Reshaping an antibody against a helix-turn-helix regulator

The starting design was an antibody Fv of 223 residues, a heavy and a light variable domain, and it had no well-defined seat on its target. That target was a helix-turn-helix transcriptional regulator from Gammaproteobacteria, possibly a single domain of the full protein.

The target sequence: MVTAFGKFLRKLRVEQELVLREMAESLGISSAQLSAMELGKRTIQPTLAKKIVDIYGVASVEEVEQLIDVSQPAIKTDLTSGNDKQRETMIMFARAFDELSDEQLKSVQEIIMN

The starting design: VH: QVQLQESGPGLVAPSQSLSITCTVSGFSLTGTPVNWVRQPPGKGLEWLGMITARGKAFYNSALKSRLSISKDNSKSQVFLKMNSLHTDDTARYYCARGISYGMDYWGQGTTLTVSS VL: DIVLTQSPASLSASVGETVTITCRASGNVGKELAWYQQKQGKSPQLLVYSASNLADGVPSRFSGSGSGTQYSLKINSLQPEDFGSYYCQHHKNPPLTFGGGTKLEIK

Predicted structure:
Amino acid sequence: MVTAFGKFLRKLRVEQELVLREMAESLGISSAQLSAMELGKRTIQPTLAKKIVDIYGVASVEEVEQLIDVSQPAIKTDLTSGNDKQRETMIMFARAFDELSDEQLKSVQEIIMN
Amino acid sequence: QVQLQESGPGLVAPSQSLSITCTVSGFSLTGTPVNWVRQPPGKGLEWLGMITARGKAFYNSALKSRLSISKDNSKSQVFLKMNSLHTDDTARYYCARGISYGMDYWGQGTTLTVSS
Amino acid sequence: DIVLTQSPASLSASVGETVTITCRASGNVGKELAWYQQKQGKSPQLLVYSASNLADGVPSRFSGSGSGTQYSLKINSLQPEDFGSYYCQHHKNPPLTFGGGTKLEIK
């Protein structure tokens, strides 16, 4: 339920002795917005990465951007340039997404990474 | 226009303490970290520490026991204190803005000489 | 702490030449690597951040590259105003560190 981005922020709050409200105020958002982002229920603006690094100083922008990317509630993939096999494979993956085992996900990642 | 300006005592005796002020304009300390960097004569740059927008300070590991960085957001000022000065602390001291995209604006620096 | 090793420590070159300065990190800095130019008697100026992004107002003859632990600054078609000292610096997370510097002198 808590996203990778949410886990990072919660750990940061413990390390720097903050509560949710204090962090939300520093980031210029409501506590409800921040909580929803941590739970993967709300889109996370990529510009928050720079803000978090500037305010707290504990990670790089690239690291926080990666956490944001994997914590978004959805992704959008443009298929207009894909061939039939690419489109078909993407649709098959999207349909099976929630049912893939950890072993299957690891295999897919290894194929993509080489 | 973003500006940073350092001011300090110029000359200090060994074993005493240093206090340098960085006054900033054109940006808010509540949104942007500030670094302290020094450069001994004829030598390279040495990072001393930084203070985040929230006010958390980080320090050079070798100098941590002698350094204190603080700020006053309402006065747009960042402070560097260094205790137990040695002649080796003779250097030009800079403040510089930023961390996430490097240090994009630097002050002109202020020279500290530690001498009897 | 991440140690940054720059090479060469000094370099002589003529106007119009291309030079490359390298920076090796003791640990992975994830492309969070900046380059600064310092002309004699002046404050450092940011040239490159995040390994390859030029700072505002920096001429396109400057370029940065690298990843992991190996990084480079390249200056194409060297100009008289380019001589001075160059420093790499990681901005991944505190403590931040600088390389030892490279002095670029004109022949």

Every structure I describe, and every gain, loss or tie, was computed rather than measured. Antibody residues carry H: for the heavy chain or L: for the light, numbered sequentially along each chain, and residues without a prefix belong to the target. Each variant was built on, and compared with, the best design so far, which I'll call the template.

The first variant changed H:tyrosine 101 to glutamate, in CDR-H3. Predicted affinity diminished versus the template. An aromatic ring had given way to a negative charge, but neither version had a reliable placement on the target, so no contact could explain the loss.

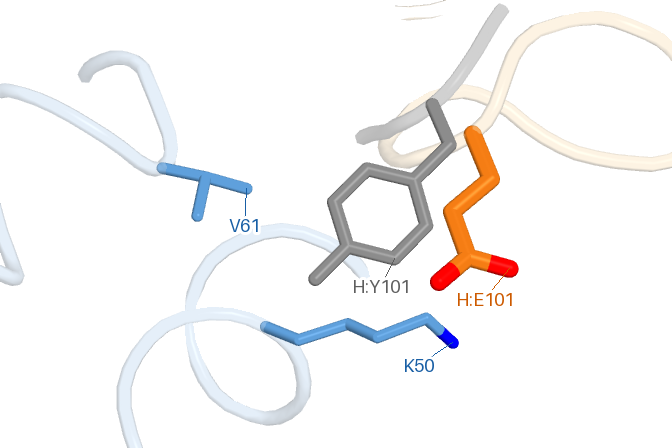
H:tyrosine 101 to glutamate near Lys50 and Val61, with the old side chain gray, the new one orange and target residues blue. Each close-up shows one of several predicted models, with close polar atoms joined by dashes; a bond that most other predictions lack is treated as absent in the text.

After a change of H:arginine 54 to aspartate, in CDR-H2, the binder was predicted to hold on about as tightly as the template. Its position remained uncertain. Reversing this charge brought no evident benefit, and the starting design stayed the template.

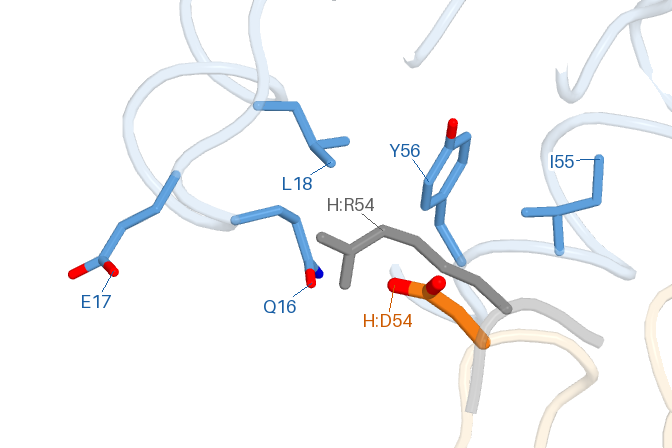
H:arginine 54 to aspartate, with target Gln16, Glu17, Leu18, Ile55 and Tyr56.

Once H:tyrosine 101 to glutamate was combined with L:lysine 92 to glutamate, in CDR-L3, the modelled binding was looser. Both loops had become more negative and the antibody still had no settled position, so the structural reason remained unknown.

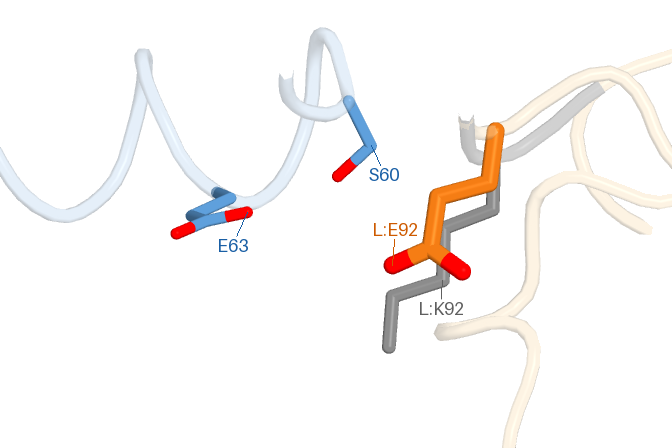
L:lysine 92 to glutamate, with target Ser60 and Glu63.

With H:arginine 54 to alanine, affinity was expected to increase, and this variant became the template. For the first time there was an interface to read. H:Ala54 lay against Ile55 and Tyr56, and its backbone formed a hydrogen bond with the backbone of Ile55. Since aspartate had not helped here, removing the positive charge was apparently not enough. My inference is that a small, nonpolar side chain suited these hydrophobic neighbours and let the two backbones meet.

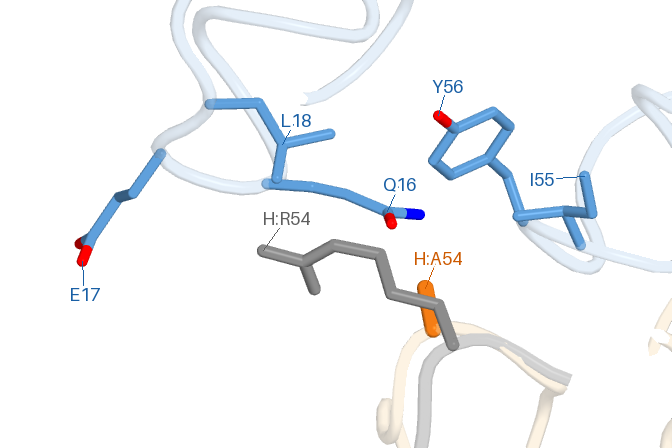
H:arginine 54 to alanine, with target Gln16, Glu17, Leu18, Ile55 and Tyr56.

Next came H:alanine 54 to isoleucine together with H:serine 100 to methionine, in CDR-H3. I'd call that pair a heavy loser for predicted binding. In the template, H:Ala54 had nestled against Ile55 and Tyr56, while H:Ser100 had hydrogen-bonded to Lys50 and Asp54 and rested on Val53. The variant could no longer be placed reliably. Both replacements were bulkier and methionine had no hydroxyl, so crowding or lost hydrogen bonds could have been responsible.

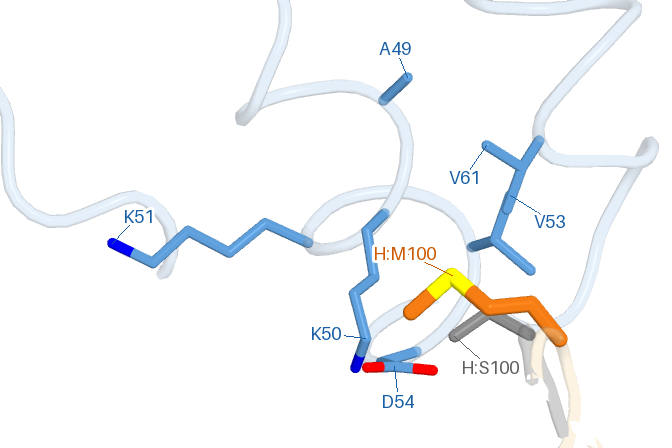
H:serine 100 to methionine, laid onto the template's pose near target Lys50, Val53 and Asp54.

For H:alanine 54 to glycine with L:glycine 30 to aspartate, in CDR-L1, computed affinity fell below the template's. Again the binding position became uncertain. Glycine removed the methyl group beside Ile55 and Tyr56, while aspartate put a negative charge where L:Gly30 had grazed the acidic Glu62. Either might have hurt, and the pair did not separate them.

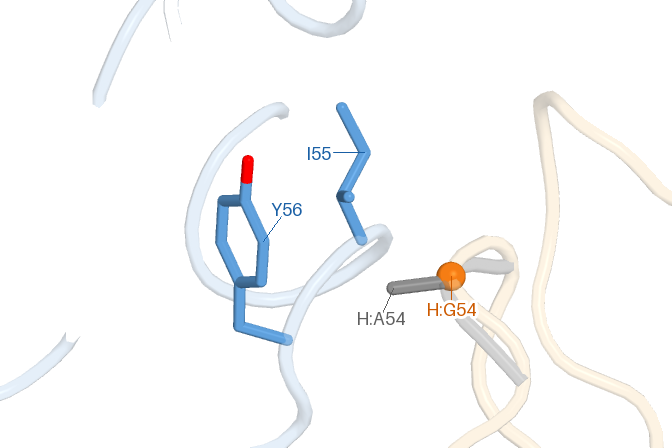
H:alanine 54 to glycine, laid onto the template's pose beside target Ile55 and Tyr56.

After H:tyrosine 101 to glycine and L:proline 94 to glycine, in CDR-L3, the binder was predicted to hold on more loosely. H:Tyr101 had leaned on Lys50 and L:Pro94 had brushed Gly57, whereas the variant found no clear resting place. The glycines removed contact surface and probably made both loops more flexible, raising the cost of holding a bound shape.

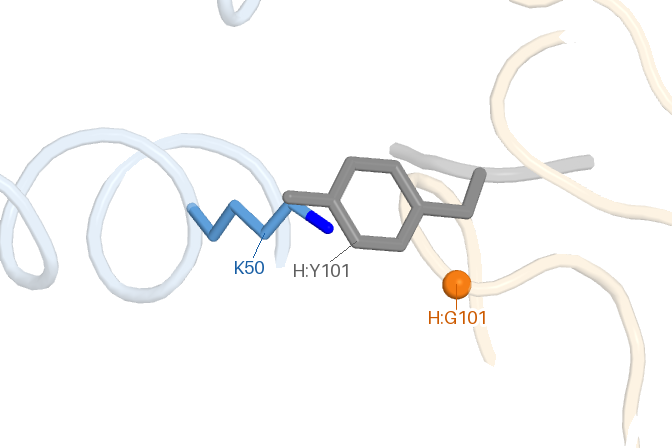
H:tyrosine 101 to glycine, with target Lys50.

Once H:isoleucine 99 to arginine and H:tyrosine 101 to glutamate were made together in CDR-H3, the modelled binding was far tighter, and this became the template. H:Ile99 had simply rested on Val53. H:Arg99 kept that contact and added hydrogen bonds to the backbone of Gly57 and Ala59, in a target loop. Arginine's long reach and multiple donors suit exposed backbone carbonyls. H:Glu101 lay along Lys50 as the tyrosine had, but also formed a salt bridge with it.

The surroundings shifted too. H:Ser100 moved its packing from Val53 to Lys50, L:Glu32 left Ser60 to lie against Val61 and bond to its backbone, and H:Lys56 lost touch with Gln16. Remember that the same glutamate had lowered predicted affinity in the starting design. Its value may have depended on H:Ala54 or H:Arg99 positioning it, and neither substitution in this pair could claim the gain alone.

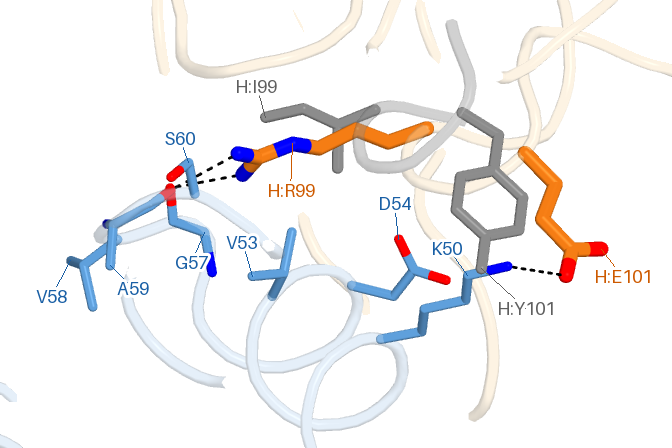
H:isoleucine 99 to arginine and H:tyrosine 101 to glutamate, with target Lys50, Val53, Gly57 and Ala59.

With H:proline 33 to serine, in CDR-H1, and H:glutamate 101 to proline, affinity was expected to decrease sharply. H:Pro33 had sat against Asp54 and H:Glu101 had paired with Lys50, and without them the antibody lost its defined position. Proline could not supply that salt bridge, and relaxing one loop while constraining another may have distorted both.

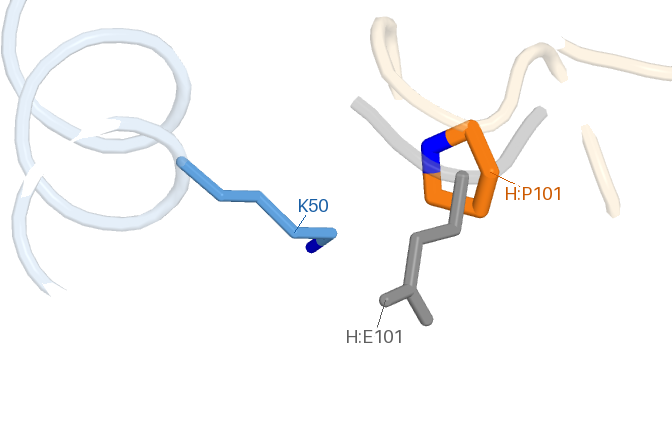
H:glutamate 101 to proline, with target Lys50.

Then came H:arginine 99 to leucine with L:glutamate 32 to tyrosine, in CDR-L1. I'd call this one a loser for predicted binding. Leucine still touched Val53 but gave up the hydrogen bonds to Gly57 and Ala59. L:Tyr32 spread across Ser60, Val61 and Glu62, trading a bond to the backbone of Val61 for one to that of Glu62. I suspect the broader light-chain contact could not repay the loss of arginine's bonds.

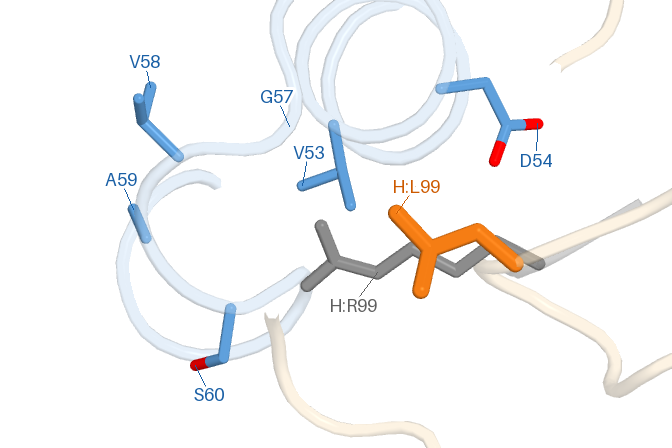
H:arginine 99 to leucine, with target Val53, Gly57 and Ala59.

For H:glutamate 101 to isoleucine with L:glycine 30 to aspartate, computed affinity diminished versus the template. Isoleucine hardly reached Lys50, and the salt bridge was gone. L:Asp30 made fuller contact with Glu62 than glycine had, but brought like charges together. Losing an attraction and adding a repulsion were both plausible costs.

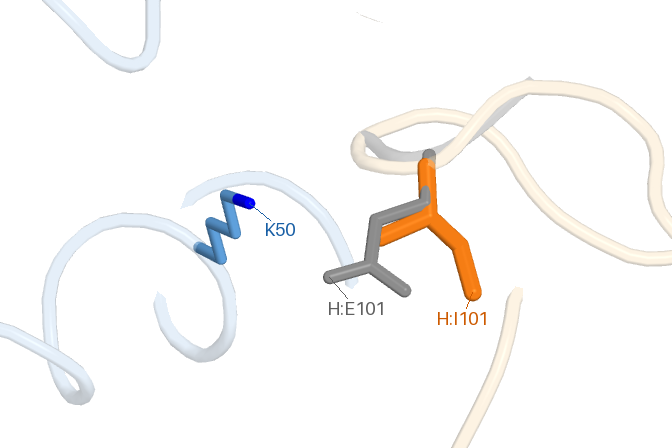
H:glutamate 101 to isoleucine, with target Lys50.

After H:glycine 31 to glutamate, in CDR-H1, the binder was predicted to hold on about as tightly as before. Neither residue made a lasting contact with the target, which probably explained the indifference. Elsewhere L:Glu32 gained a hydrogen bond to the backbone of Glu62, without evident benefit, and the template was kept.

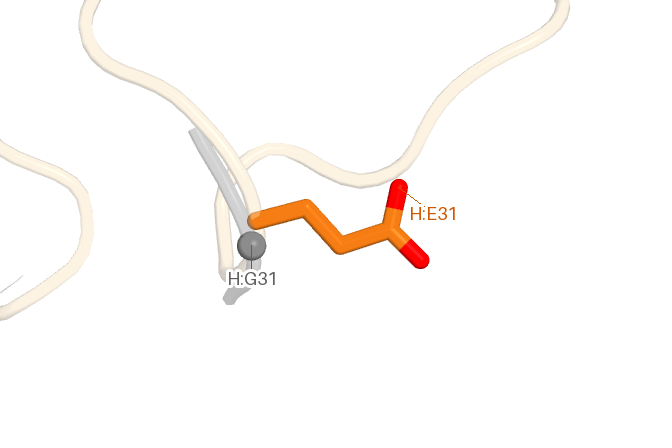
H:glycine 31 to glutamate, with no target residue near enough to be shown.

Once H:threonine 32 to leucine, in CDR-H1, was joined by H:threonine 52 to alanine, in CDR-H2, the modelled binding was tighter, and both were carried forward. H:Leu32 just reached Asp54, where threonine had made no stable contact. H:Ala52 stayed against Tyr56 but gave up threonine's hydrogen bond to the backbone of Ile55, and its neighbour H:Ala53 gained a backbone-to-backbone bond with that same residue. The smaller side chain may have let the loop settle closer, though the leucine could also have contributed.

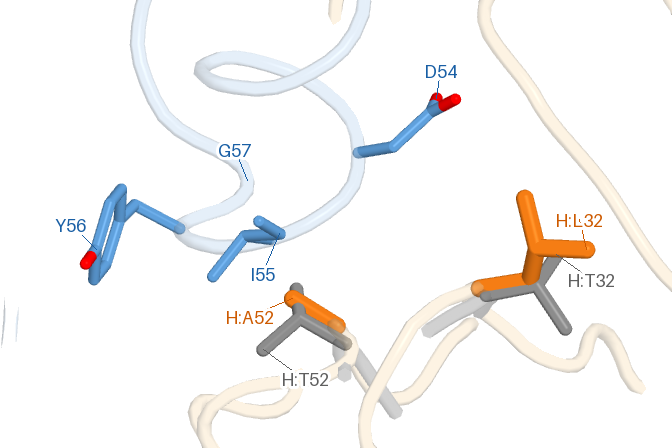
H:threonine 52 to alanine and H:threonine 32 to leucine, with target Asp54, Ile55, Tyr56 and Gly57.

With H:glycine 31 to threonine and H:alanine 52 to isoleucine, affinity was expected to drop steeply. H:Gly31 by now skimmed Asp54 and Ile55, and threonine did the same. H:Ile52 touched more than alanine had, covering Ile55, Tyr56 and Gly57. However, H:Ala53 lost its backbone bonds to Asp54 and Ile55, and H:Ala54 no longer packed against Ile55. The branched side chain seemed to act as a wedge, gaining contacts at its neighbours' expense.

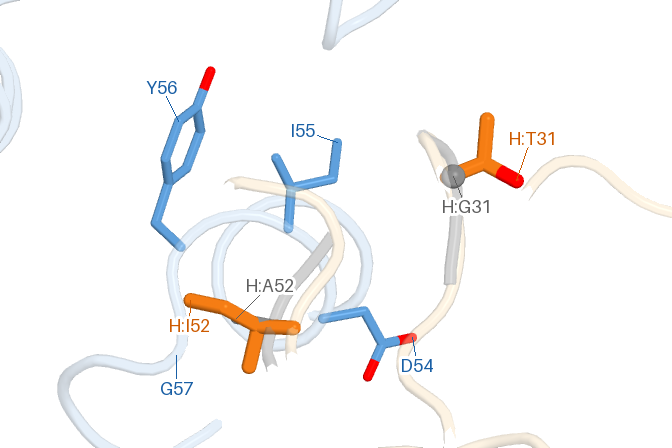
H:alanine 52 to isoleucine and H:glycine 31 to threonine, with target Asp54, Ile55, Tyr56 and Gly57.

Another variant paired H:glycine 31 to aspartate with L:glycine 30 to lysine. I'd call it neutral for predicted binding, and it was not kept. H:Asp31 remained at the fringe of Asp54 and Ile55. L:Lys30 lay against Glu62, but no salt bridge appeared despite their opposite charges, and H:Arg99 lost a hydrogen bond it had by then made to the backbone of Val53. Small gains and losses may have cancelled.

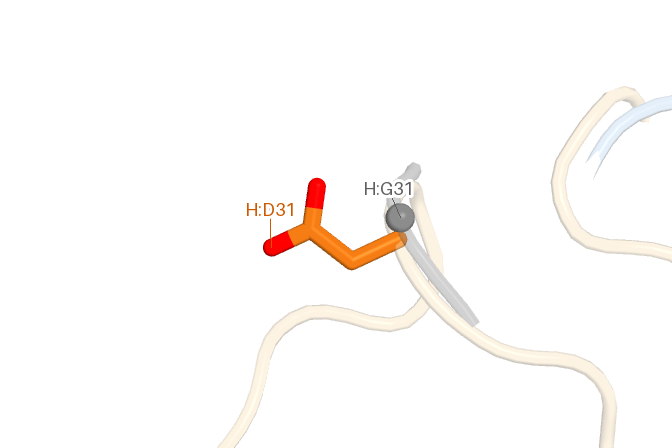
H:glycine 31 to aspartate, with no target residue close enough to be drawn.

For H:glycine 31 to leucine with H:serine 100 to tryptophan, computed affinity fell far below the template's, and no dependable placement remained. H:Gly31 had been peripheral, whereas H:Ser100 had fitted against Lys50 and bonded to Asp54 through both backbone and side chain. Since H:Gly31 had tolerated larger replacements, I suspect the bulky tryptophan, although it was not tested alone.

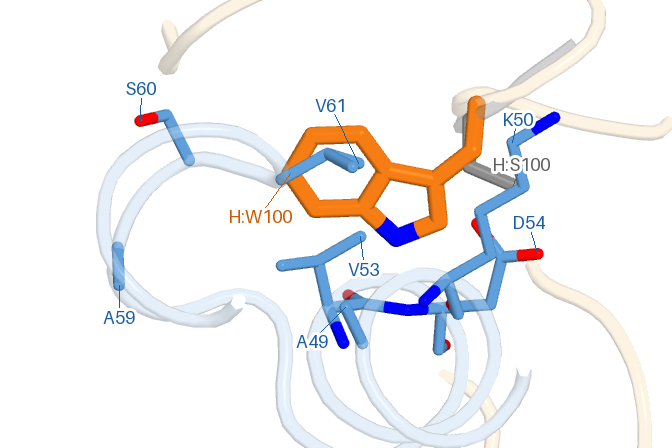
H:serine 100 to tryptophan, laid onto the template's pose near target Lys50, Val53, Asp54 and Val61.

After H:serine 100 to asparagine, the binder was predicted to hold on more loosely. Asparagine still bonded to Asp54, and it reached Val61 and the backbone of Lys50. Around it, though, H:Arg99 lost its bond to the Val53 backbone, H:Glu101 its packing against Lys50, and L:Glu32 its bond to the Val61 backbone. This single substitution suggested that even a modestly larger polar residue disturbed the fit.

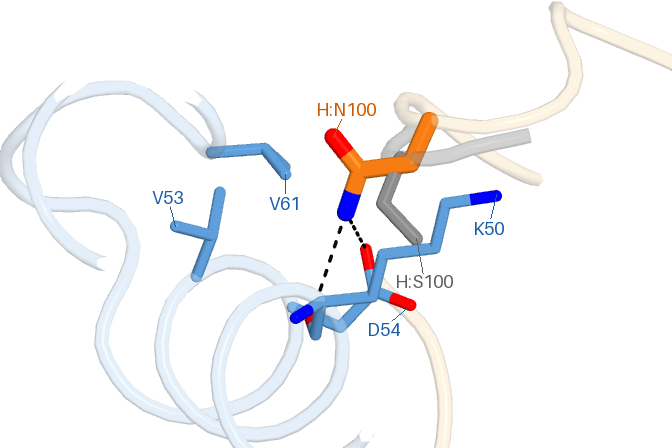
H:serine 100 to asparagine, with target Lys50, Val53, Asp54 and Val61.

Once H:leucine 32 to phenylalanine was combined with L:asparagine 93 to leucine, in CDR-L3, the modelled binding was much as before, and the template stood. Phenylalanine lost leucine's faint touch on Asp54. L:Leu93 settled against Ala59 and Ser60, where asparagine had only grazed Ala59, while H:Arg99 again lost its bond to the Val53 backbone. It looked like an even trade.

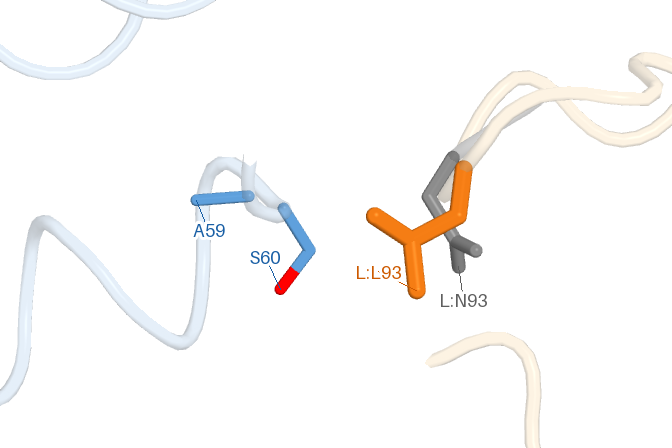
L:asparagine 93 to leucine, with target Ala59 and Ser60.

The best design overall therefore carried H:threonine 32 to leucine, H:threonine 52 to alanine, H:arginine 54 to alanine, H:isoleucine 99 to arginine and H:tyrosine 101 to glutamate, with the light chain unchanged. It was predicted to bind far better than the starting design, through a confidently modelled interface.

Its sequence: VH: QVQLQESGPGLVAPSQSLSITCTVSGFSLTGLPVNWVRQPPGKGLEWLGMIAAAGKAFYNSALKSRLSISKDNSKSQVFLKMNSLHTDDTARYYCARGRSEGMDYWGQGTTLTVSS VL: DIVLTQSPASLSASVGETVTITCRASGNVGKELAWYQQKQGKSPQLLVYSASNLADGVPSRFSGSGSGTQYSLKINSLQPEDFGSYYCQHHKNPPLTFGGGTKLEIK

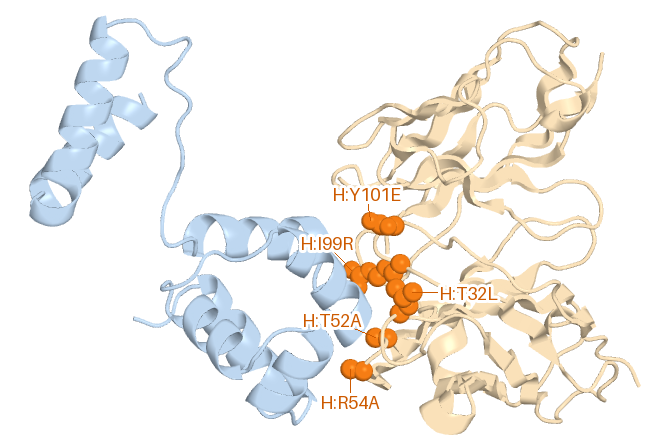
The final complex, with the target pale blue, the binder pale orange and the side chains that differ from the start as orange spheres.

So what did this target want? The predictions favored a binder that gripped the helix from Lys50 to Tyr56 and the loop after it, largely through the target's backbone. In CDR-H2 that meant small, nonpolar side chains: H:Ala52, H:Ala53 and H:Ala54 lay along Ile55 and Tyr56, with the latter two bonding backbone to backbone. In CDR-H3 it meant a long hydrogen-bond donor, H:Arg99, for the backbone of Val53, Gly57 and Ala59, a small polar H:Ser100 for Asp54 and, in that setting, an acidic H:Glu101 for Lys50.

Around this core, H:Pro33 met Asp54, H:Phe58 covered Gly57 and Val58, and H:Lys56 was back against Gln16. L:Glu32 bonded to the backbone of Val61 and Glu62, and L:Lys92 rested on Ser60. Edge positions such as H:Gly31 and L:Asn93 accepted some changes without reward.

Although much of the evidence came from paired substitutions, the predictions argued against bulk in place of H:Ala52, H:Ala54 or H:Ser100, glycine or proline in place of the central contacts, purely hydrophobic replacements for H:Arg99 or H:Glu101, and an acid in place of L:Gly30, beside Glu62. Above all, they favored side chains that left their neighbours' hydrogen bonds to the target backbone intact.